# Nanobody interface changes against a CENP-V/GFA domain-containing protein

The target is a CENP-V/GFA domain-containing protein from Sistotremastrum.

Target sequence: MSTPAAAEPASQTYKGHCHCGKFAYEFKHPSLDEYKAMTCNCSICSRKAYVHSKFLPVDDITFTSGSREELSKYIWKNGVVHHLFCPVDGCAVGAYVAPQNAMSINLNNVEDIDIAKVDKFMNNGKDS

Starting nanobody, numbered sequentially along the chain: EVQLVESGGGLVQAGGSLRLSCVASGISDSHFFMAWYRQPPGNERDWVATILFQQKFYADSVKGRFTVSRDNAKNTLYLQMNSLEPEDTATYYCWDDYDFIWGQGTLVTVSS

Folding the sequences together gives this model.
Amino acid sequence: MSTPAAAEPASQTYKGHCHCGKFAYEFKHPSLDEYKAMTCNCSICSRKAYVHSKFLPVDDITFTSGSREELSKYIWKNGVVHHLFCPVDGCAVGAYVAPQNAMSINLNNVEDIDIAKVDKFMNNGKDS
Amino acid sequence: EVQLVESGGGLVQAGGSLRLSCVASGISDSHFFMAWYRQPPGNERDWVATILFQQKFYADSVKGRFTVSRDNAKNTLYLQMNSLEPEDTATYYCWDDYDFIWGQGTLVTVSS
């Protein structure tokens, strides 16, 4: 039996963009009213100020302005994790994980949500 | 440095079950991206399963039969293998994304 984890709550379409608007994107995600987003206290996640969505296959994220390939990237962990950001304004868009061909979206960039009300848990990545 | 030690391999008949363990040491905190790979005799390593934060991913060949899990308190990654088939015979390796560290491997042999 294969049941996708955390995919059972009703999904809706979210839109996000960097501050300057060069990059804009849409993705389906479980309702953020019911999804417990991840934060991570490791040094890079802290500096990027991520609130991570679930990791989504990259083909499930549609760019409506720009493209994933045009984002600037900081490559960490010998090429495994790419931290993607807008080259114009520095907004952290998400973290790409190469072996899974999937990425999180930084929920701070998502329109029409109150990020303070999104339930969160902290992954303890400090010292890694 | 990170060190990974796999255990739990052995000889099992087809249809049987095994539980592999991988103990991570050398880093005091969680390893958010860990995976199991396997290398069948005379072949390349193949990806089996990944745990990425709270999400789990599986190769199609093991989906529904294998379950990956992690005990953060023990820094231990597990692979529960059910309904084993002869093609599951391989040396199983634990992997951690911290420094691209591999364990020594644990051999699983599934007899028909």

Every structure and outcome here comes from computational prediction, and none is measured.

## 1. p.His31Ser/p.Phe100Met

In the starting binder, our first parent, His31 (CDR1) has no stable contact, while Phe100 (CDR3) rests on target Asn78 and Val80. Provided both changes are present, the binder's hold is predicted to tighten, so this becomes the parent. Ser31 stays free, and Met100 meets target Lys77, Asn78 and Gly79. Flexible methionine may follow that loop better, though neither change is isolated.

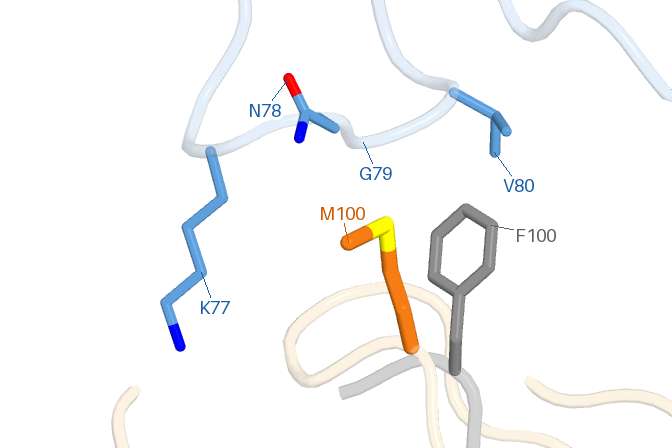
Binder p.Phe100Met beside target Lys77, Asn78, Gly79 and Val80, with the old side chain gray, the new one orange and target residues blue. In every panel, a dashed line is a polar contact in that particular model; only those that persist from model to model count as bonds in the text.

## 2. p.Phe33Trp/p.Phe57His

Binder Phe33 (CDR1) covers target Val80, Val97 and Pro99, and Phe57 (CDR2) leans on target Gln100. As a result of these changes, much predicted affinity is lost, and the parent stays. No reliable binding arrangement emerges. Tryptophan may crowd the hydrophobic patch, or histidine may cover the glutamine poorly.

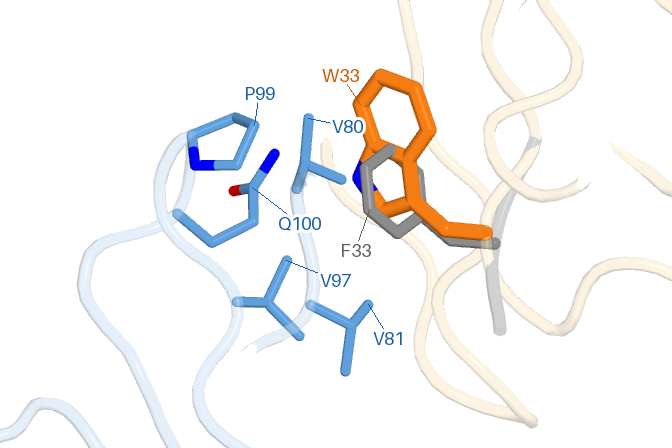
Binder p.Phe33Trp with target Val80, Val81, Val97, Pro99 and Gln100.

## 3. p.Asp97Tyr/p.Tyr98Asp

In CDR3, binder Asp97 grazes target Val80 and Val81, and Tyr98 lies against target Trp76. Carrying this swap, the binder forms a stronger predicted interaction and becomes the parent. It repositions, with Tyr97 on target Pro99 and a backbone hydrogen bond between Asp98 and target Lys77. A ring probably suits the nonpolar surroundings of position 97 better than a charge.

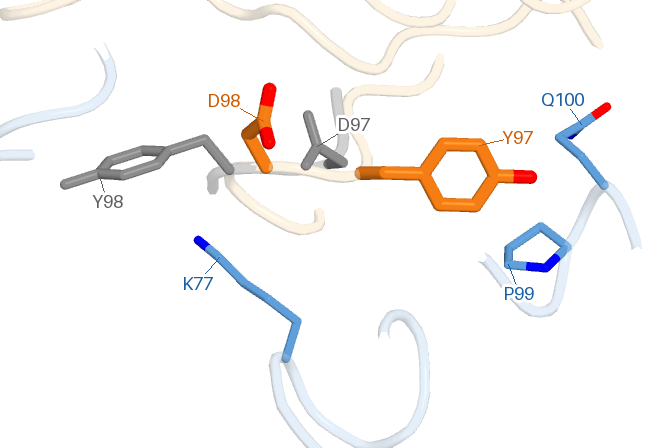
Binder p.Asp97Tyr/p.Tyr98Asp near target Lys77, Pro99 and Gln100, with the old binder overlaid on the new placement.

## 4. p.Met34Thr/p.Phe53Trp/p.Asp99Tyr

Binder Phe53 (CDR2) contacts target Met38, Phe55 and Asn123, while Met34 and Asp99 have no lasting partners. Modeling suggests that, upon these changes, the binder loses affinity, so the parent stays. Trp53 keeps the same neighbors and the other two remain unengaged, leaving the loss unexplained by contacts.

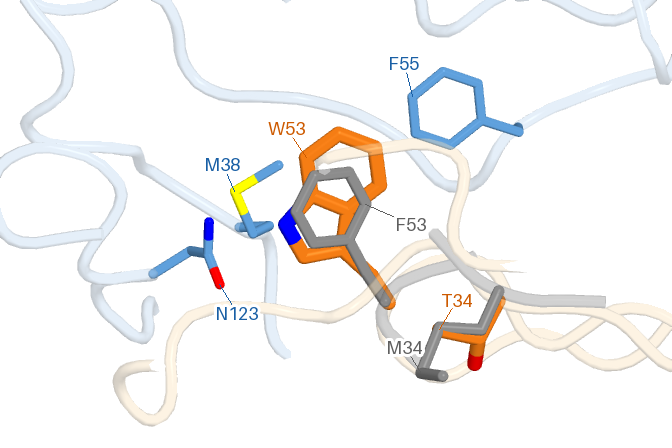
Binder p.Met34Thr/p.Phe53Trp with target Met38, Phe55 and Asn123.

## 5. p.Phe53Trp/p.Gln54His

Next to binder Phe53, Gln54 touches target Phe121. As for this pair, the binder ends up binding worse in the prediction, and the parent stays. Trp53 moves onto target Ala37, Met38 and Phe121, His54 turns to target Tyr35, and binder Phe33 leaves target Pro99. Two enlarged neighbors may be hard to accommodate together.

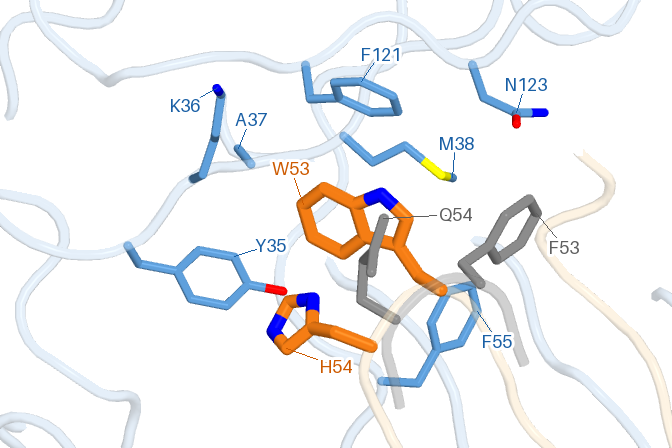
Binder p.Phe53Trp/p.Gln54His with target Tyr35 to Met38, Phe55, Phe121 and Asn123.

## 6. p.Phe33Asn/p.Tyr97Phe

Binder Phe33 spans target Val80, Val97, Pro99 and Gln100, and Tyr97 shares that proline. The pair is predicted to be a major setback and is dropped. Phe97 keeps the proline contact, but Asn33 offers only a hydrogen bond to target Gln100, while binder Thr50 loses its own. Uncovering the valines is the likeliest cost.

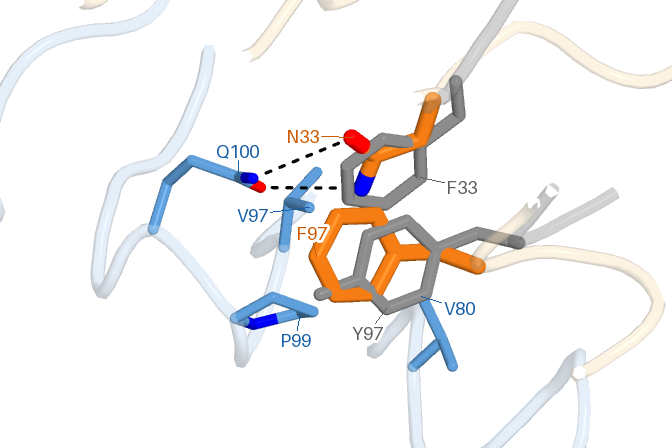
Binder p.Phe33Asn/p.Tyr97Phe with target Val80, Val97, Pro99 and Gln100.

## 7. p.Phe53Trp/p.Asp99Tyr/p.Met100Asp

Binder Phe53 sits on target Met38, Phe55 and Asn123, while Asp99 and, by now, Met100 lack steady contacts. Provided all three changes are present, the modeled hold tightens, giving a new parent.

The binder shifts. Trp53 meets target Lys36, Met38 and Phe121 and hydrogen-bonds to the Lys36 backbone, which phenylalanine's ring cannot do. Tyr99 reaches target Ser128, and Asp100 brushes target Lys77 and Asn78. Design 4 also contains Trp53 and Tyr99, so any benefit from them seems to depend on the accompanying changes.

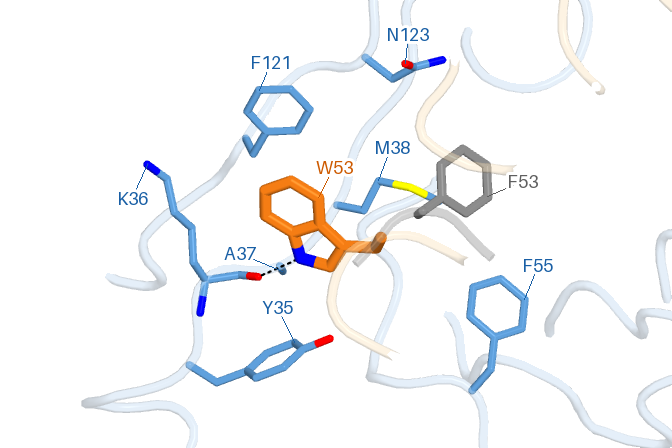
Binder p.Phe53Trp with target Tyr35 to Met38, Phe55, Phe121 and Asn123.

## 8. p.Thr50Asp

Binder Thr50 (CDR2) nestles against target Gln100 and hydrogen-bonds to it. As a result of this change, predicted affinity is lost, and the parent stays. Asp50 preserves both interactions, but hydrogen bonds vanish from binder Trp53 to target Lys36 and from binder Asp98 to target Asn123. Stripping water from a charge here may be costly.

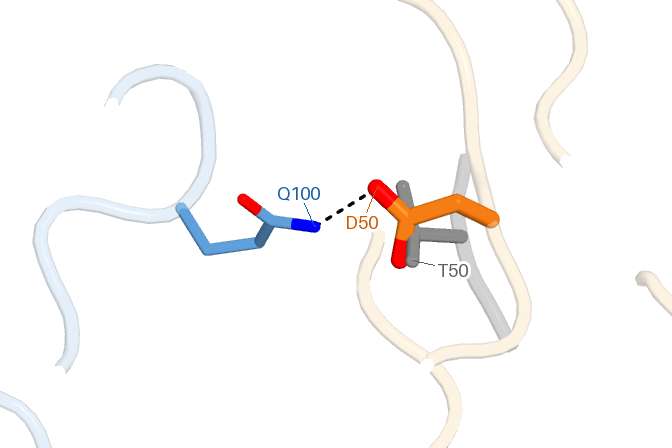
Binder p.Thr50Asp beside target Gln100.

## 9. p.Tyr97Ala/p.Asp98Ala

Binder Tyr97 lies on target Lys77 and Val81, and Asp98 hydrogen-bonds to target Asn123. Both make backbone hydrogen bonds to target Lys77, and Asp98 adds one to target Ser128. Carrying the alanines, the binder forms a weaker predicted interaction, so the parent stays. Only glancing contacts remain at these positions. Even the backbone bonds disappear, suggesting that the side chains help position the loop.

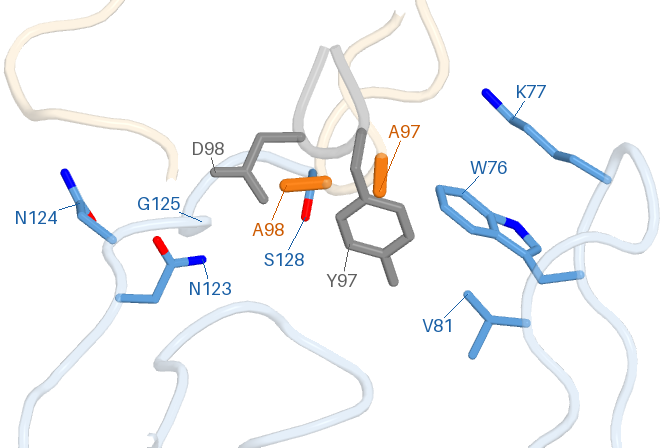
Binder p.Tyr97Ala/p.Asp98Ala with target Trp76, Lys77, Val81, Asn123 to Gly125 and Ser128.

## 10. p.Thr50Val

Binder Thr50 still touches and hydrogen-bonds to target Gln100. Modeling suggests that, upon this change, the binder gains affinity, and it becomes the parent. Val50 keeps the contact without the bond. Valine has nearly threonine's shape, so taken with design 8, this suggests that nonpolar fit is worth more here than a hydrogen bond.

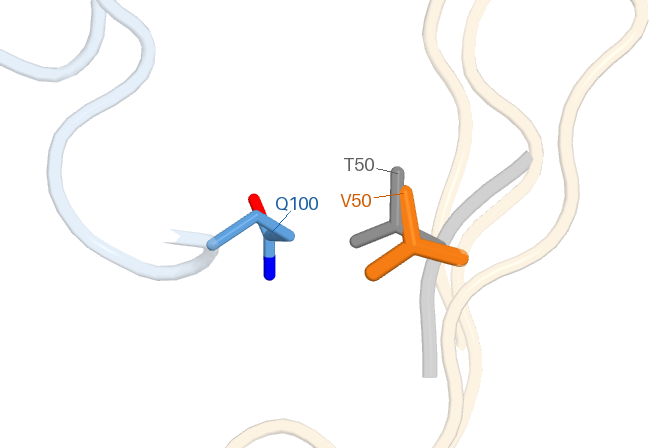
Binder p.Thr50Val beside target Gln100.

## 11. p.Phe32Leu/p.Leu52Phe/p.Asp100Asn

Binder Phe32 contacts target Met38 and Asn123, with a backbone hydrogen bond to the latter. Leu52 bridges target Phe55 and Val97, and Asp100 touches target Asn78. As for this trio, the binder ends up binding far worse in the model, and the parent stays. Leu32 loses the methionine and the bond while reaching target Phe121, Phe52 loses the valine, and Asn100 disengages. Any of these could contribute.

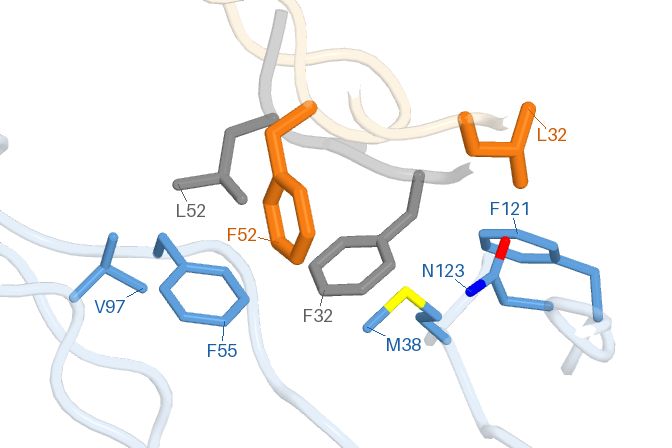
Binder p.Phe32Leu/p.Leu52Phe with target Met38, Phe55, Val97, Phe121 and Asn123.

## 12. p.Lys56Glu/p.Tyr99Lys

Binder Lys56 has no regular partner, and Tyr99 touches target Ser128. The pair is likely a wash for predicted binding, so the parent stays. Neither new residue holds a contact, which suggests that the tyrosine's contact adds little.

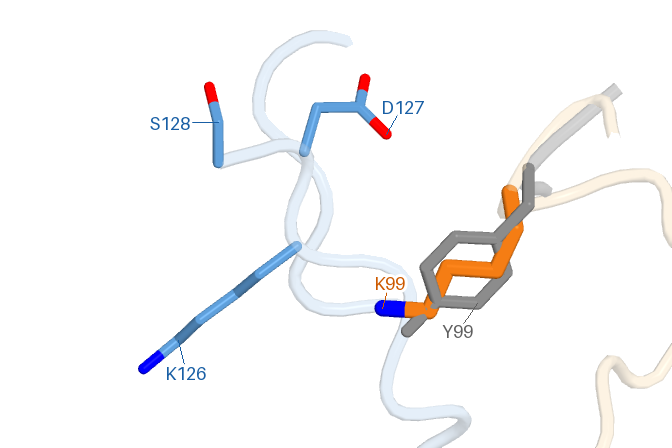
Binder p.Tyr99Lys near target Lys126, Asp127 and Ser128.

## 13. p.Phe33Tyr/p.Trp53Met

Binder Phe33 covers target Val80 and Val97, while Trp53 lies on target Met38 and Phe121 and bonds to the Lys36 backbone. Provided both changes are present, the predicted hold loosens, and the parent stays. Tyr33 keeps the valines and gains a hydrogen bond to target Gln100. Met53 settles on target Met38, His52 and Phe55 without tryptophan's bond, and binder Phe32 leaves target Asn123. These losses may outweigh the new bond.

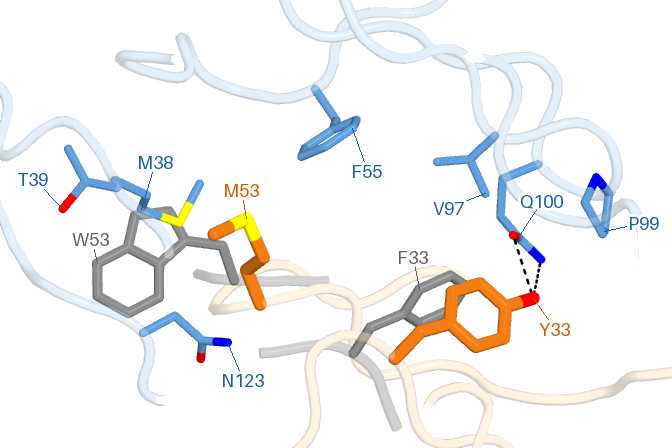
Binder p.Phe33Tyr/p.Trp53Met with target Met38, Thr39, Phe55, Val97, Pro99, Gln100 and Asn123.

## 14. p.Leu52Met/p.Gln54Glu

Binder Leu52 sits against target Phe55 and Val97, and Gln54 skims target Lys36. As a result of these changes, computed affinity is lost, and the parent stays. Met52 extends to target Gln100, but Glu54 forms no salt bridge with the lysine, and binder Trp53 loses its hydrogen bond. CDR2 may be seated less well.

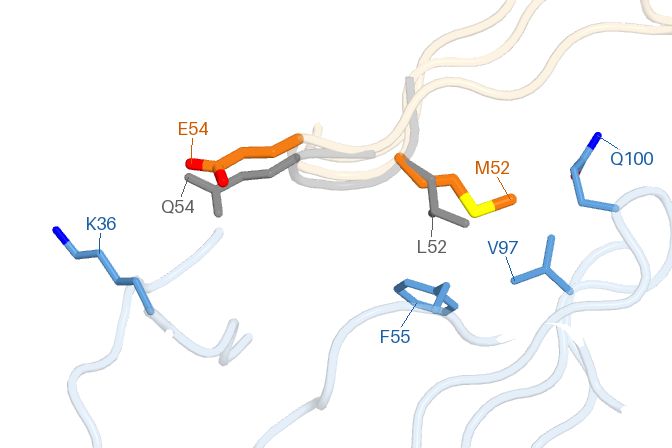
Binder p.Leu52Met/p.Gln54Glu with target Lys36, Phe55, Val97 and Gln100.

## 15. p.Tyr97Lys/p.Asp98Ser

Binder Tyr97 covers target Asn78, Val80 and Val81, and together with Asp98 supplies hydrogen bonds to target Lys77, Asn123 and Ser128. Carrying these changes, the binder forms a weaker modeled interaction, so the parent stays. Lys97 just reaches target Val81, and Ser98 retains only the backbone bond to target Ser128. As with the alanines, lost packing and hydrogen bonds probably both count.

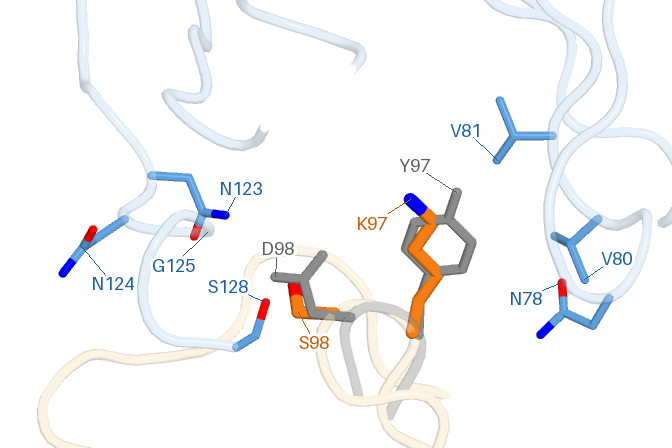
Binder p.Tyr97Lys/p.Asp98Ser with target Asn78, Val80, Val81, Asn123 to Gly125 and Ser128.

## 16. p.Gln54Ser/p.Gln55Leu

Binder Gln54 only skims target Lys36, whereas Gln55 lies along target Lys54 and Phe55 and hydrogen-bonds to the latter's backbone. Modeling suggests that, upon these changes, the binder loses much of its affinity, and the parent stays. Its placement becomes uncertain. Leucine's side chain cannot make that bond, a plausible cause, though Ser54 may contribute.

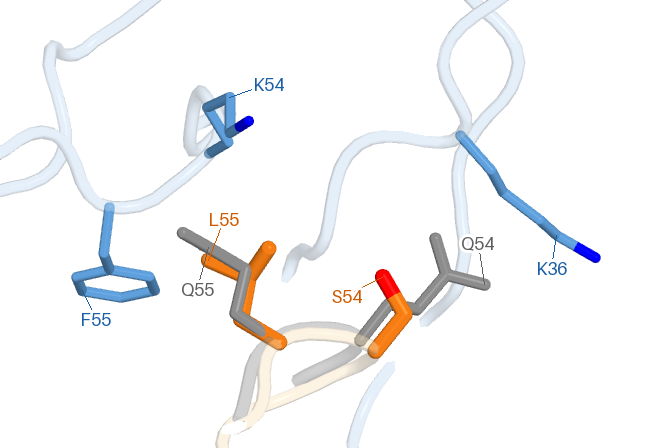
Binder p.Gln54Ser/p.Gln55Leu overlaid on the parent's placement, with target Lys36, Lys54 and Phe55.

## 17. p.Phe32Tyr/p.Gln55Pro/p.Asp98Tyr

Binder Phe32 contacts target Met38 and Asn123, Gln55 bonds to the target Phe55 backbone, and Asp98 bonds to target Lys77, Asn123 and Ser128. The trio is predicted to be a severe setback and is dropped. The model finds no convincing complex. Proline removes the glutamine's amide and either tyrosine could crowd the interface, but their effects cannot be separated.

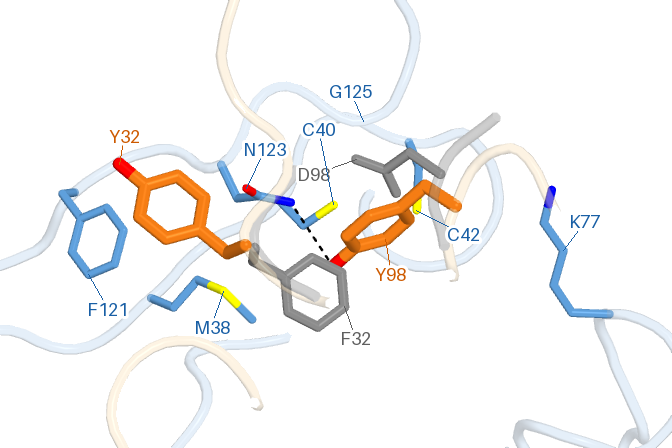
Binder p.Phe32Tyr/p.Asp98Tyr with target Met38, Cys40, Cys42, Lys77, Phe121, Asn123 and Gly125.

## What the predictions favor

Design 10 is the best overall, with a confidently modeled interface and far better predicted binding than the start. It carries p.His31Ser/p.Thr50Val/p.Phe53Trp/p.Asp97Tyr/p.Tyr98Asp/p.Asp99Tyr/p.Phe100Asp.

Final sequence: EVQLVESGGGLVQAGGSLRLSCVASGISDSSFFMAWYRQPPGNERDWVAVILWQQKFYADSVKGRFTVSRDNAKNTLYLQMNSLEPEDTATYYCWDYDYDIWGQGTLVTVSS

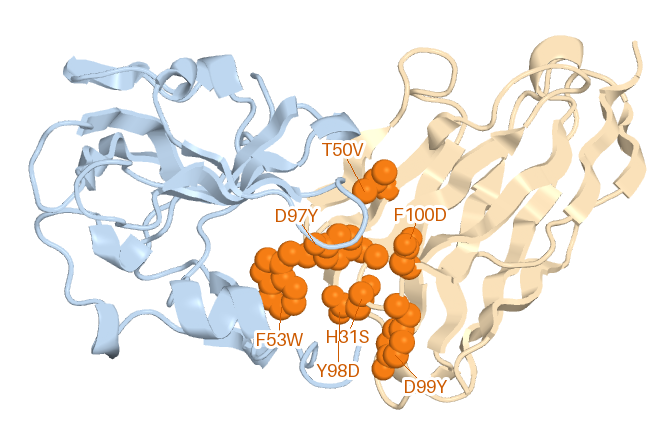
The final complex, with the target pale blue, the binder pale orange and side chains that differ from the start as orange spheres.

The predictions favor well-fitted hydrophobic cover for target Val80, Val81, Val97 and Phe55, supplied by binder Phe33, Leu52, Trp95 and Tyr97. Binder Phe32 and Trp53 put aromatic rings on target Met38, with Trp53 also reaching Phe121. Against target Gln100, they favor small, nonpolar Val50 alongside Phe57.

The favored polar links run from binder Gln55 and Trp53 to the target backbone at Phe55 and Lys36 respectively, and from binder Asp98 to target Asn123, supported by CDR3 backbone bonds. Binder positions 56 and 99 appear tolerant.

The predictions argue against a negative charge at binder position 50, replacing Phe33, Leu52 or Gln55, and giving up the Tyr97 and Asp98 pair. Only position 50 is tested alone, so the other preferences are inferred from combined changes.